# A nanobody against a DUF1236 domain, mutant by mutant

A lone tyrosine supplied the only aromatic ring in the binding site on this target, a DUF1236 domain-containing protein from Phyllobacteriaceae. The rest of the site mixed aliphatic and acidic side chains with a few others, including two arginines. All structures and outcomes described here were computed, and no affinity was measured.

Target sequence: MRLGEEQRTEVRNIFREVHVEPERDINFSVDVGAHVPREVHLHRLPARIVEIVPDYRDDQYFVLPDGRIVIVDAGSLEVVAIIG

Starting nanobody: QVQLVETGGGLVQPGGSLRLSCTASGFSPGSRYMTWYRQAPGKQRELVAVIDRLFGDTNYTDSVRGRFTISRDNTKNMVYLQMNSLKPEDTAVYYCNVNKSSSWGQGTQVTVSS

Backbone model:
Amino acid sequence: MRLGEEQRTEVRNIFREVHVEPERDINFSVDVGAHVPREVHLHRLPARIVEIVPDYRDDQYFVLPDGRIVIVDAGSLEVVAIIG
Amino acid sequence: QVQLVETGGGLVQPGGSLRLSCTASGFSPGSRYMTWYRQAPGKQRELVAVIDRLFGDTNYTDSVRGRFTISRDNTKNMVYLQMNSLKPEDTAVYYCNVNKSSSWGQGTQVTVSS
Repeated sequence: MRLGEEQRTEVRNIFREVHVEPERDINFSVDVGAHVPREVHLHRLPARIVEIVPDYRDDQYFVLPDGRIVIVDAGSLEVVAIIG
Repeated sequence: QVQLVETGGGLVQPGGSLRLSCTASGFSPGSRYMTWYRQAPGKQRELVAVIDRLFGDTNYTDSVRGRFTISRDNTKNMVYLQMNSLKPEDTAVYYCNVNKSSSWGQGTQVTVSS
């Protein structure tokens, strides 16, 4: 499934409203498919996000210092999407 | 079960171009990203490129960055790897995959030789 431009904007606005603290000590390359160390603090997706992308309901996320949102498969600890 | 079919490989001279195609079937709506890997004789399979499904963001291993482009066509349920400025070290069997699935296709051979 691919998001349209309006949905992408809505997703970004929702994450801005939640105000989660960025992870400051990232010492691994953050790319889709990368393994996320257990030391990274992961957060459950906001309910409004799950409404937009139901397939991701069990995923978690963290925020990079530059404001990008990193979506993580909680079971495999793999990066599955990065929202800029 | 995921079924993967790679095509488009061949013999090409250094500096040439090829476009690989991957048809993926049987993968669920929960598919998150697709990848291209390659394996040279006697070496382990290595990551080449990745594209996420949701936003279409891409990443590449350093040795191919700027020369290879991963893309997808949801209309045709296909993923592509455009390979430009090919070098002898790009010679390998190329494989696609979905979410690091343990299922693999037969791959497609790319040979870069004068």

Residues are numbered sequentially along each chain, not by an antibody scheme. Every mutation was in the nanobody, and each mutant was made from and compared with the template, the best design up to that point.

At the start, the nanobody's Arg32 in CDR1 lay against that tyrosine, target Tyr56, and paired with target Asp59. Its neighbour Tyr33 rested on the target's Val32, Gly33 and Val80. From CDR2, Leu54 and Phe55 both reached target Leu3.

## Arg53Ser and Lys100Asn

With Arg53Ser in CDR2 and Lys100Asn in CDR3, the nanobody was predicted to bind far better. Arg53 had leaned on target Met1, while Lys100 had formed a salt bridge with target Glu78 and a hydrogen bond to the backbone of target Gly33. Their shorter replacements only grazed the target, so the contacts did not explain the gain. This mutant became the template.

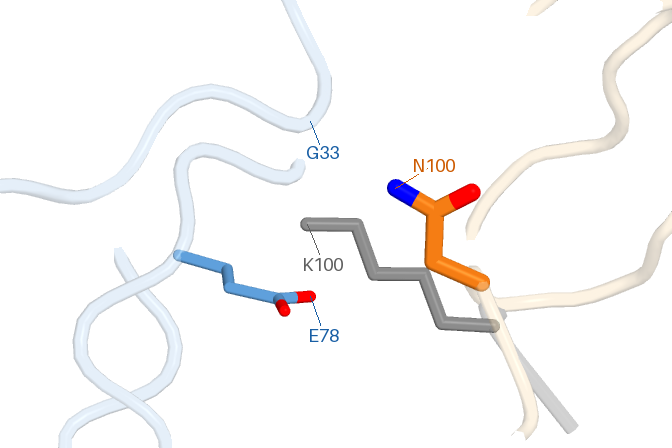
Lys100Asn near target Gly33 and Glu78, with the old side chain gray, the new one orange and target residues blue. These views use one predicted model apiece and draw its polar contacts as dashes; only those that persist from model to model count as bonds in the text.

## Tyr33Phe, Leu54Val and Phe55Leu

Combining Tyr33Phe, Leu54Val and Phe55Leu gave a mutant predicted to bind far worse, with no reliable placement on the target. Leu54 and Phe55 had both covered the target's Leu3 and Ile83, so shrinking them together may have removed too much nonpolar surface.

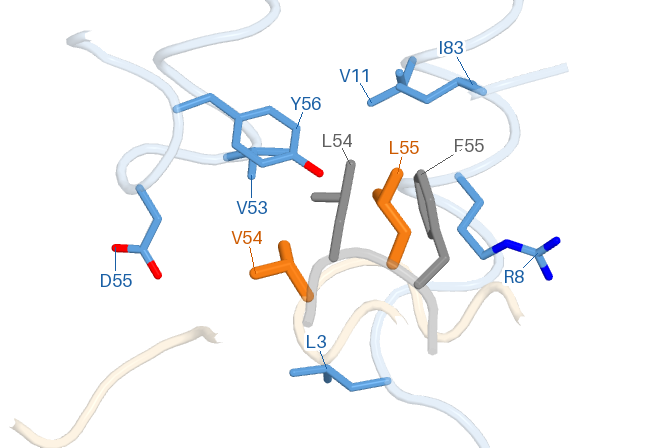
Leu54Val and Phe55Leu with target Leu3, Arg8, Tyr56 and Ile83.

## Ser53Leu and Asn59Lys

The CDR2 pair Ser53Leu and Asn59Lys was predicted to bind much more weakly, and its position was uncertain. Ser53 had made little contact, whereas Asn59 had hydrogen-bonded to target Asp31. Lysine might have complemented that acid, but the pairing brought no evident benefit.

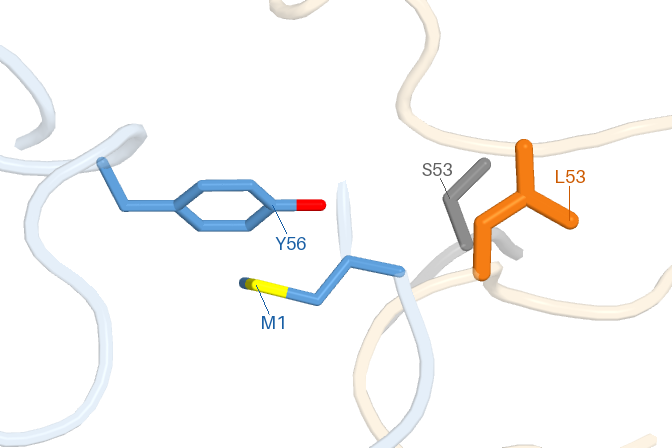
Ser53Leu beside target Met1 and Tyr56.

## Tyr33Phe

On its own, Tyr33Phe was predicted to bind better and was carried forward. Removing the hydroxyl ended a hydrogen bond to target Glu78, but the ring stayed against the target's Val32, Gly33 and Val80. Nanobody Asp52 also gained contact with that Val32, while Leu54 lost target Ile83. A plain ring probably suited this largely nonpolar patch, where a hydroxyl must repay the cost of shedding water.

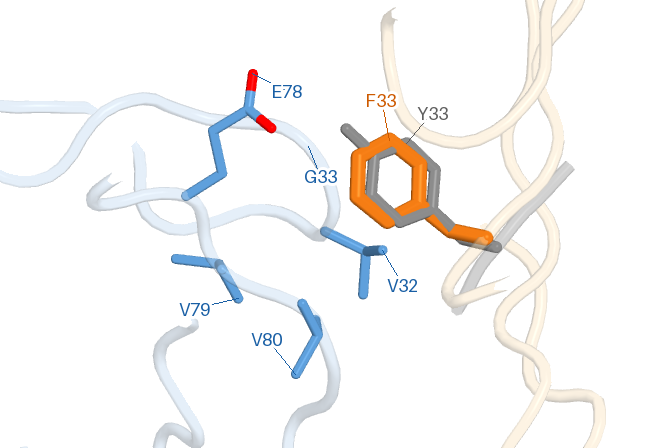
Tyr33Phe among target Val32, Gly33, Glu78 and Val80.

## Phe33Tyr, Ser53Lys and Phe55Leu

A mutant carrying Phe33Tyr, Ser53Lys and Phe55Leu was predicted to bind far worse and could not be placed with confidence. It restored the less favored hydroxyl and removed the ring that had met the target's Leu3, Arg8 and Ile83, leaving the lysine's own effect unknown.

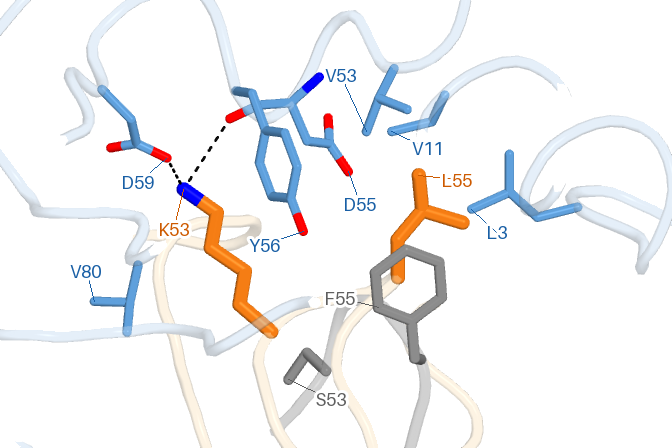
Phe55Leu and Ser53Lys with target Leu3, Asp55, Tyr56 and Asp59.

## Ser53Lys and Leu54Val

Together, Ser53Lys and Leu54Val were predicted to bind more weakly. The pose shifted, and Lys53 made several new contacts, including a salt bridge with target Asp59. Meanwhile, nanobody Arg32 lost its bridges to the target's Asp59 and Asp73, and Val54 lacked the backbone hydrogen bond that Leu54 had made with target Leu3. The lysine appeared to have displaced an existing partner.

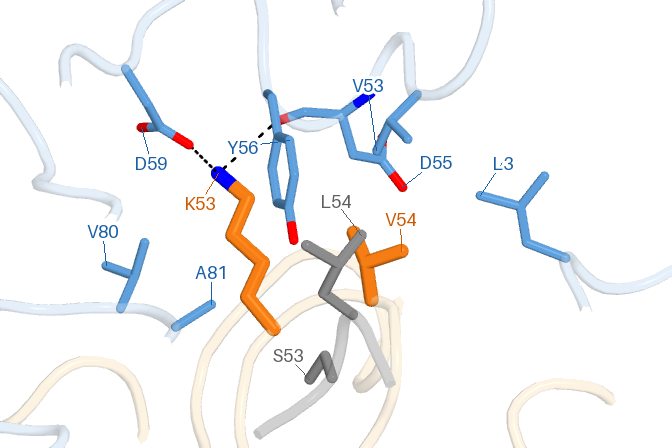
Leu54Val and Ser53Lys with target Leu3, Asp55, Tyr56 and Asp59.

## Arg32Met, Val50Leu and Gly56Ile

After Arg32Met, Val50Leu and Gly56Ile, the nanobody was predicted to bind far worse, with no dependable pose. Methionine could not replace the arginine's salt bridges to target Asp59 and Asp73. Added bulk may also have hurt, since Val50 already touched target Val32 and Gly56 skirted target Arg2.

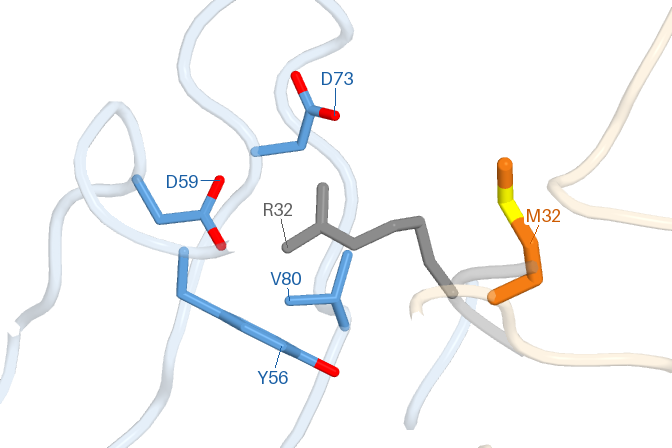
Arg32Met overlaid on the template's pose, with target Tyr56, Asp59, Asp73 and Val80.

## Ser31Ile, Ser53Lys and Leu54Val

The combination of Ser31Ile, Ser53Lys and Leu54Val was predicted to bind more tightly, and it became the template. This time Lys53 paired with target Asp55. Arg32 left target Tyr56 but kept both salt bridges and gained a hydrogen bond to the Asp55 backbone. Val54 preserved the backbone bond to target Leu3 and nestled against the target's Val53, Asp55 and Tyr56.

Only Ser31Ile separated this mutant from the earlier Ser53Lys and Leu54Val pair, yet neither residue at 31 held a steady contact with the target. Its effect was presumably indirect, perhaps through the shape of CDR1.

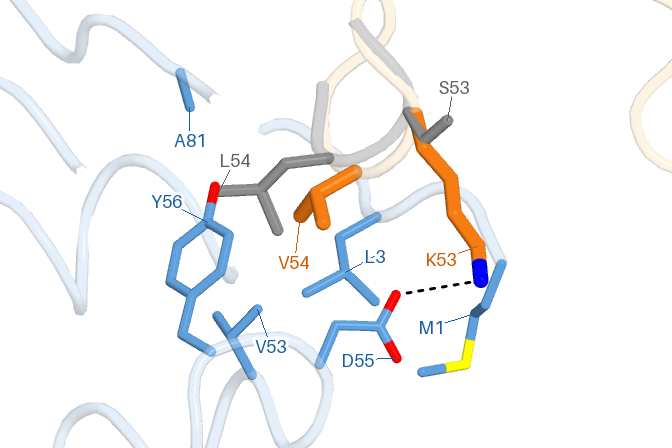
Leu54Val and Ser53Lys with target Leu3, Val53, Asp55 and Tyr56.

## Asp52Ala, Phe55Leu and Asn100Leu

Introducing Asp52Ala, Phe55Leu and Asn100Leu produced a mutant predicted to bind much more weakly, in no well-defined orientation. Asp52 had touched target Val32, Phe55 had spanned the target's Leu3, Gln7, Arg8 and Ile83, and Asn100 had hydrogen-bonded to the backbone of target Gly33. Any of these changes could have been responsible.

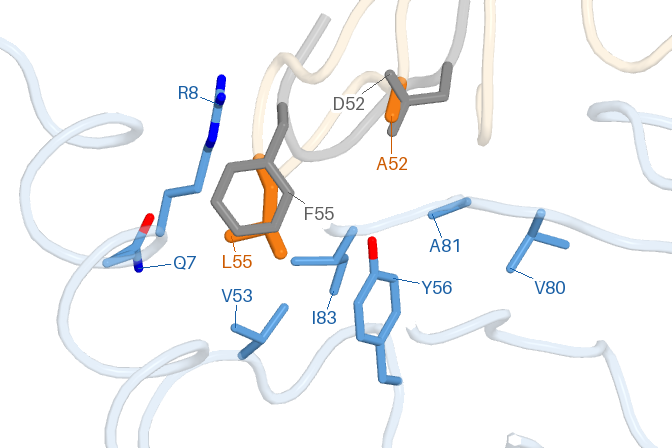
Phe55Leu and Asp52Ala with target Gln7, Arg8, Ala81 and Ile83.

## Phe55Tyr and Asp57Ser

With Phe55Tyr and Asp57Ser in CDR2, the nanobody was predicted to bind worse. Tyr55 hydrogen-bonded to target Arg12 but left target Leu3 and Gln7. Ser57 reached the backbone of target Ile82 in place of the aspartate's salt bridge with target Arg8, and Lys53 lost target Asp55. The new hydrogen bonds apparently did not make up for the lost charge pairs and packing.

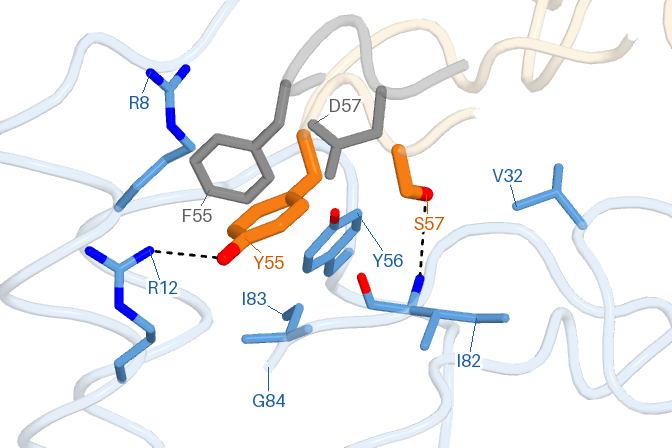
Phe55Tyr and Asp57Ser with target Arg8, Arg12, Ile82 and Ile83.

## Val54Thr, Phe55Leu and Gly56Ala

The adjacent mutations Val54Thr, Phe55Leu and Gly56Ala were predicted to make the nanobody bind far worse. Thr54 hydrogen-bonded to target Asp55 but gave up target Leu3 and Val53, and Leu55 fell short of target Gln7 and Ile83. Ala56 pressed against target Arg2, probably a poor exchange for the lost hydrophobic cover.

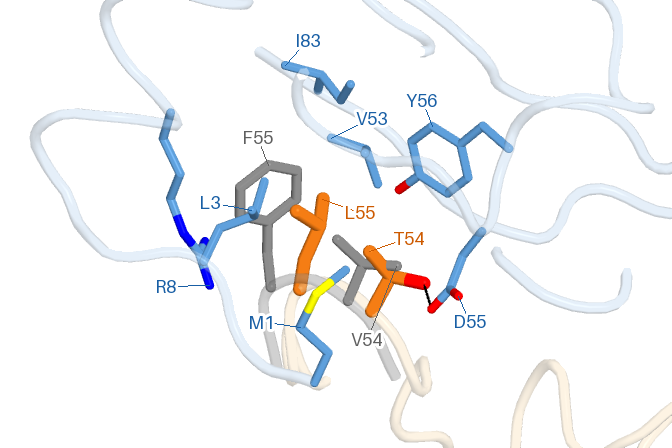
Phe55Leu and Val54Thr with target Leu3, Arg8, Asp55 and Ile83.

## Phe33Asn and Gly56Ser

The double mutant Phe33Asn and Gly56Ser was predicted to bind far more weakly, and its docking was unresolved. A small amide was likely a poor substitute for the ring over target Val32 and Val80, though the serine may have contributed.

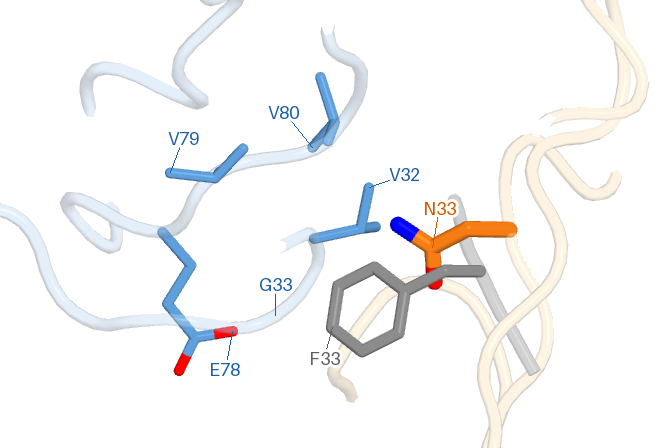
Phe33Asn beside target Val32, Gly33 and Val80.

## Asn99Thr

Alone, Asn99Thr in CDR3 was predicted to bind far worse. Asn99 had merely brushed target Glu78, Thr99 made no lasting contact, and nanobody Asp52 slipped off target Val32. These small changes hardly explained the result; the asparagine may have supported the nanobody's own loop structure.

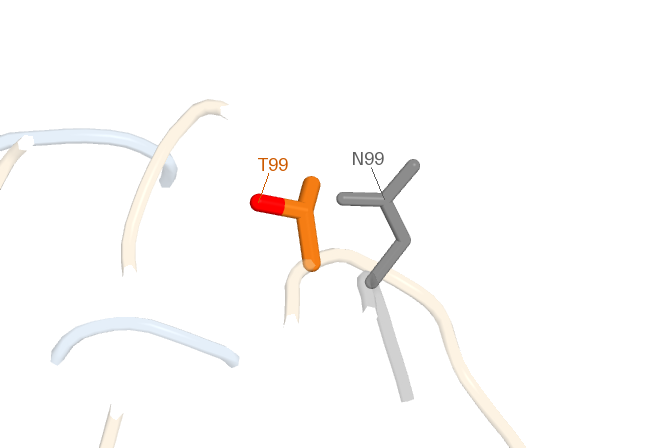
Asn99Thr, with no target residue close enough to be drawn.

## Arg32His, Lys53Gln and Gly56Tyr

Making Arg32His, Lys53Gln and Gly56Tyr together left the nanobody predicted to bind much worse, without a trustworthy pose. Two mostly neutral side chains replaced the cations facing the target's Asp55, Asp59 and Asp73, while a large ring replaced glycine. Both lost charge and crowding were plausible causes.

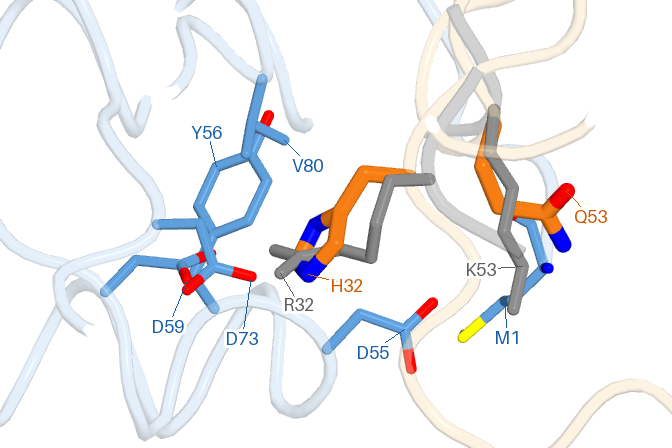
Arg32His and Lys53Gln with target Asp55, Asp59 and Asp73.

## Val54Pro

The single mutant Val54Pro was predicted to bind far more weakly. Proline retained the backbone hydrogen bond to target Leu3 and still met target Val53 and Tyr56. It no longer packed against Leu3 or target Asp55, however, and nanobody Asp52 lost target Val32. The backbone bond evidently did not suffice, and the rigid ring may have altered CDR2.

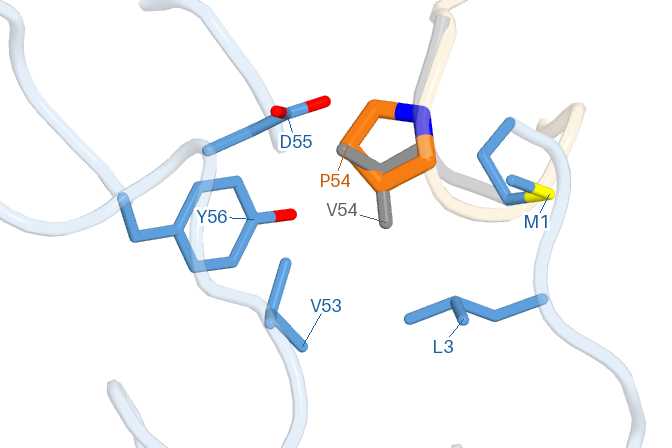
Val54Pro among target Leu3, Val53, Asp55 and Tyr56.

## Phe33Leu and Gly56Leu

Placing leucine at two sites, Phe33Leu and Gly56Leu, gave a mutant predicted to bind far worse. Leu33 touched target Glu78 and Val80 but missed the target's Val32 and Gly33, suggesting that hydrophobicity without a broad, flat face was insufficient. Leu56 found no stable partner, and nanobody Phe55 lost target Ile83.

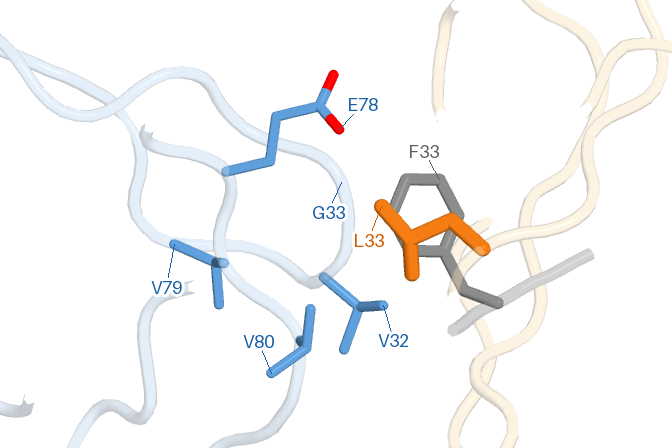
Phe33Leu beside target Val32, Gly33, Glu78 and Val80.

## Arg32Lys and Asp57Asn

The conservative pair Arg32Lys and Asp57Asn was predicted to bind much more weakly. Lys32 kept the bridges to target Asp59 and Asp73 but lacked the hydrogen bond to the backbone of target Asp55, perhaps because lysine offers fewer donors. Neutral Asn57 forfeited the salt bridge with target Arg8. The two effects could not be separated.

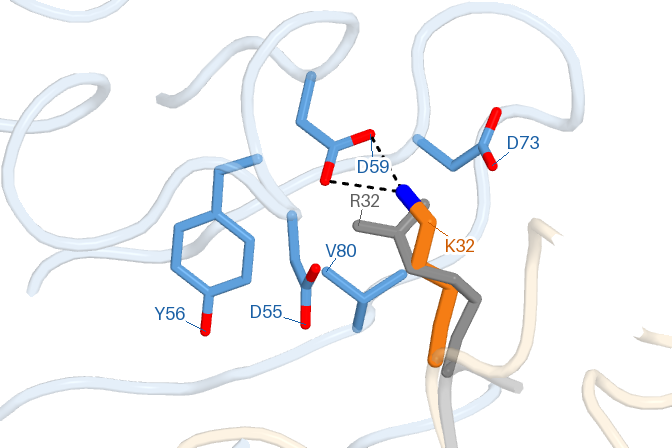
Arg32Lys with target Asp55, Asp59, Asp73 and Val80.

## What the target asked of a binder

The best design was the Ser31Ile, Ser53Lys and Leu54Val mutant, which also inherited Tyr33Phe and Lys100Asn. Its interface was modelled with confidence, and it was predicted to bind far better than the starting nanobody.

Final nanobody: QVQLVETGGGLVQPGGSLRLSCTASGFSPGIRFMTWYRQAPGKQRELVAVIDKVFGDTNYTDSVRGRFTISRDNTKNMVYLQMNSLKPEDTAVYYCNVNNSSSWGQGTQVTVSS

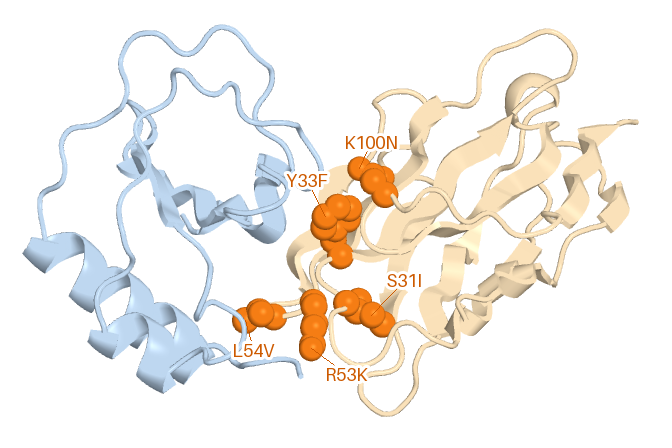
The final complex, with the target pale blue, the nanobody pale orange and side chains that differ from the start as orange spheres.

The predictions favored two hydrophobic anchors: nanobody Phe33 on the target's Val32, Gly33 and Val80, and nanobody Val54 and Phe55 around target Leu3. Around these they favored matched charges, with Arg32 facing target Asp59 and Asp73, Lys53 facing target Asp55, and Asp57 facing target Arg8. Lys53 and Val54 helped only alongside Ile31. Asparagines at nanobody positions 59 and 100 supplied hydrogen bonds to target Asp31 and Gly33.

The clearest things to avoid were proline at nanobody position 54, threonine at 99 and, less severely, tyrosine at 33. The predictions also disfavored every mutant that replaced Arg32, Phe55, Gly56 or Asp57, or removed the ring at 33, although none of those changes was tested alone.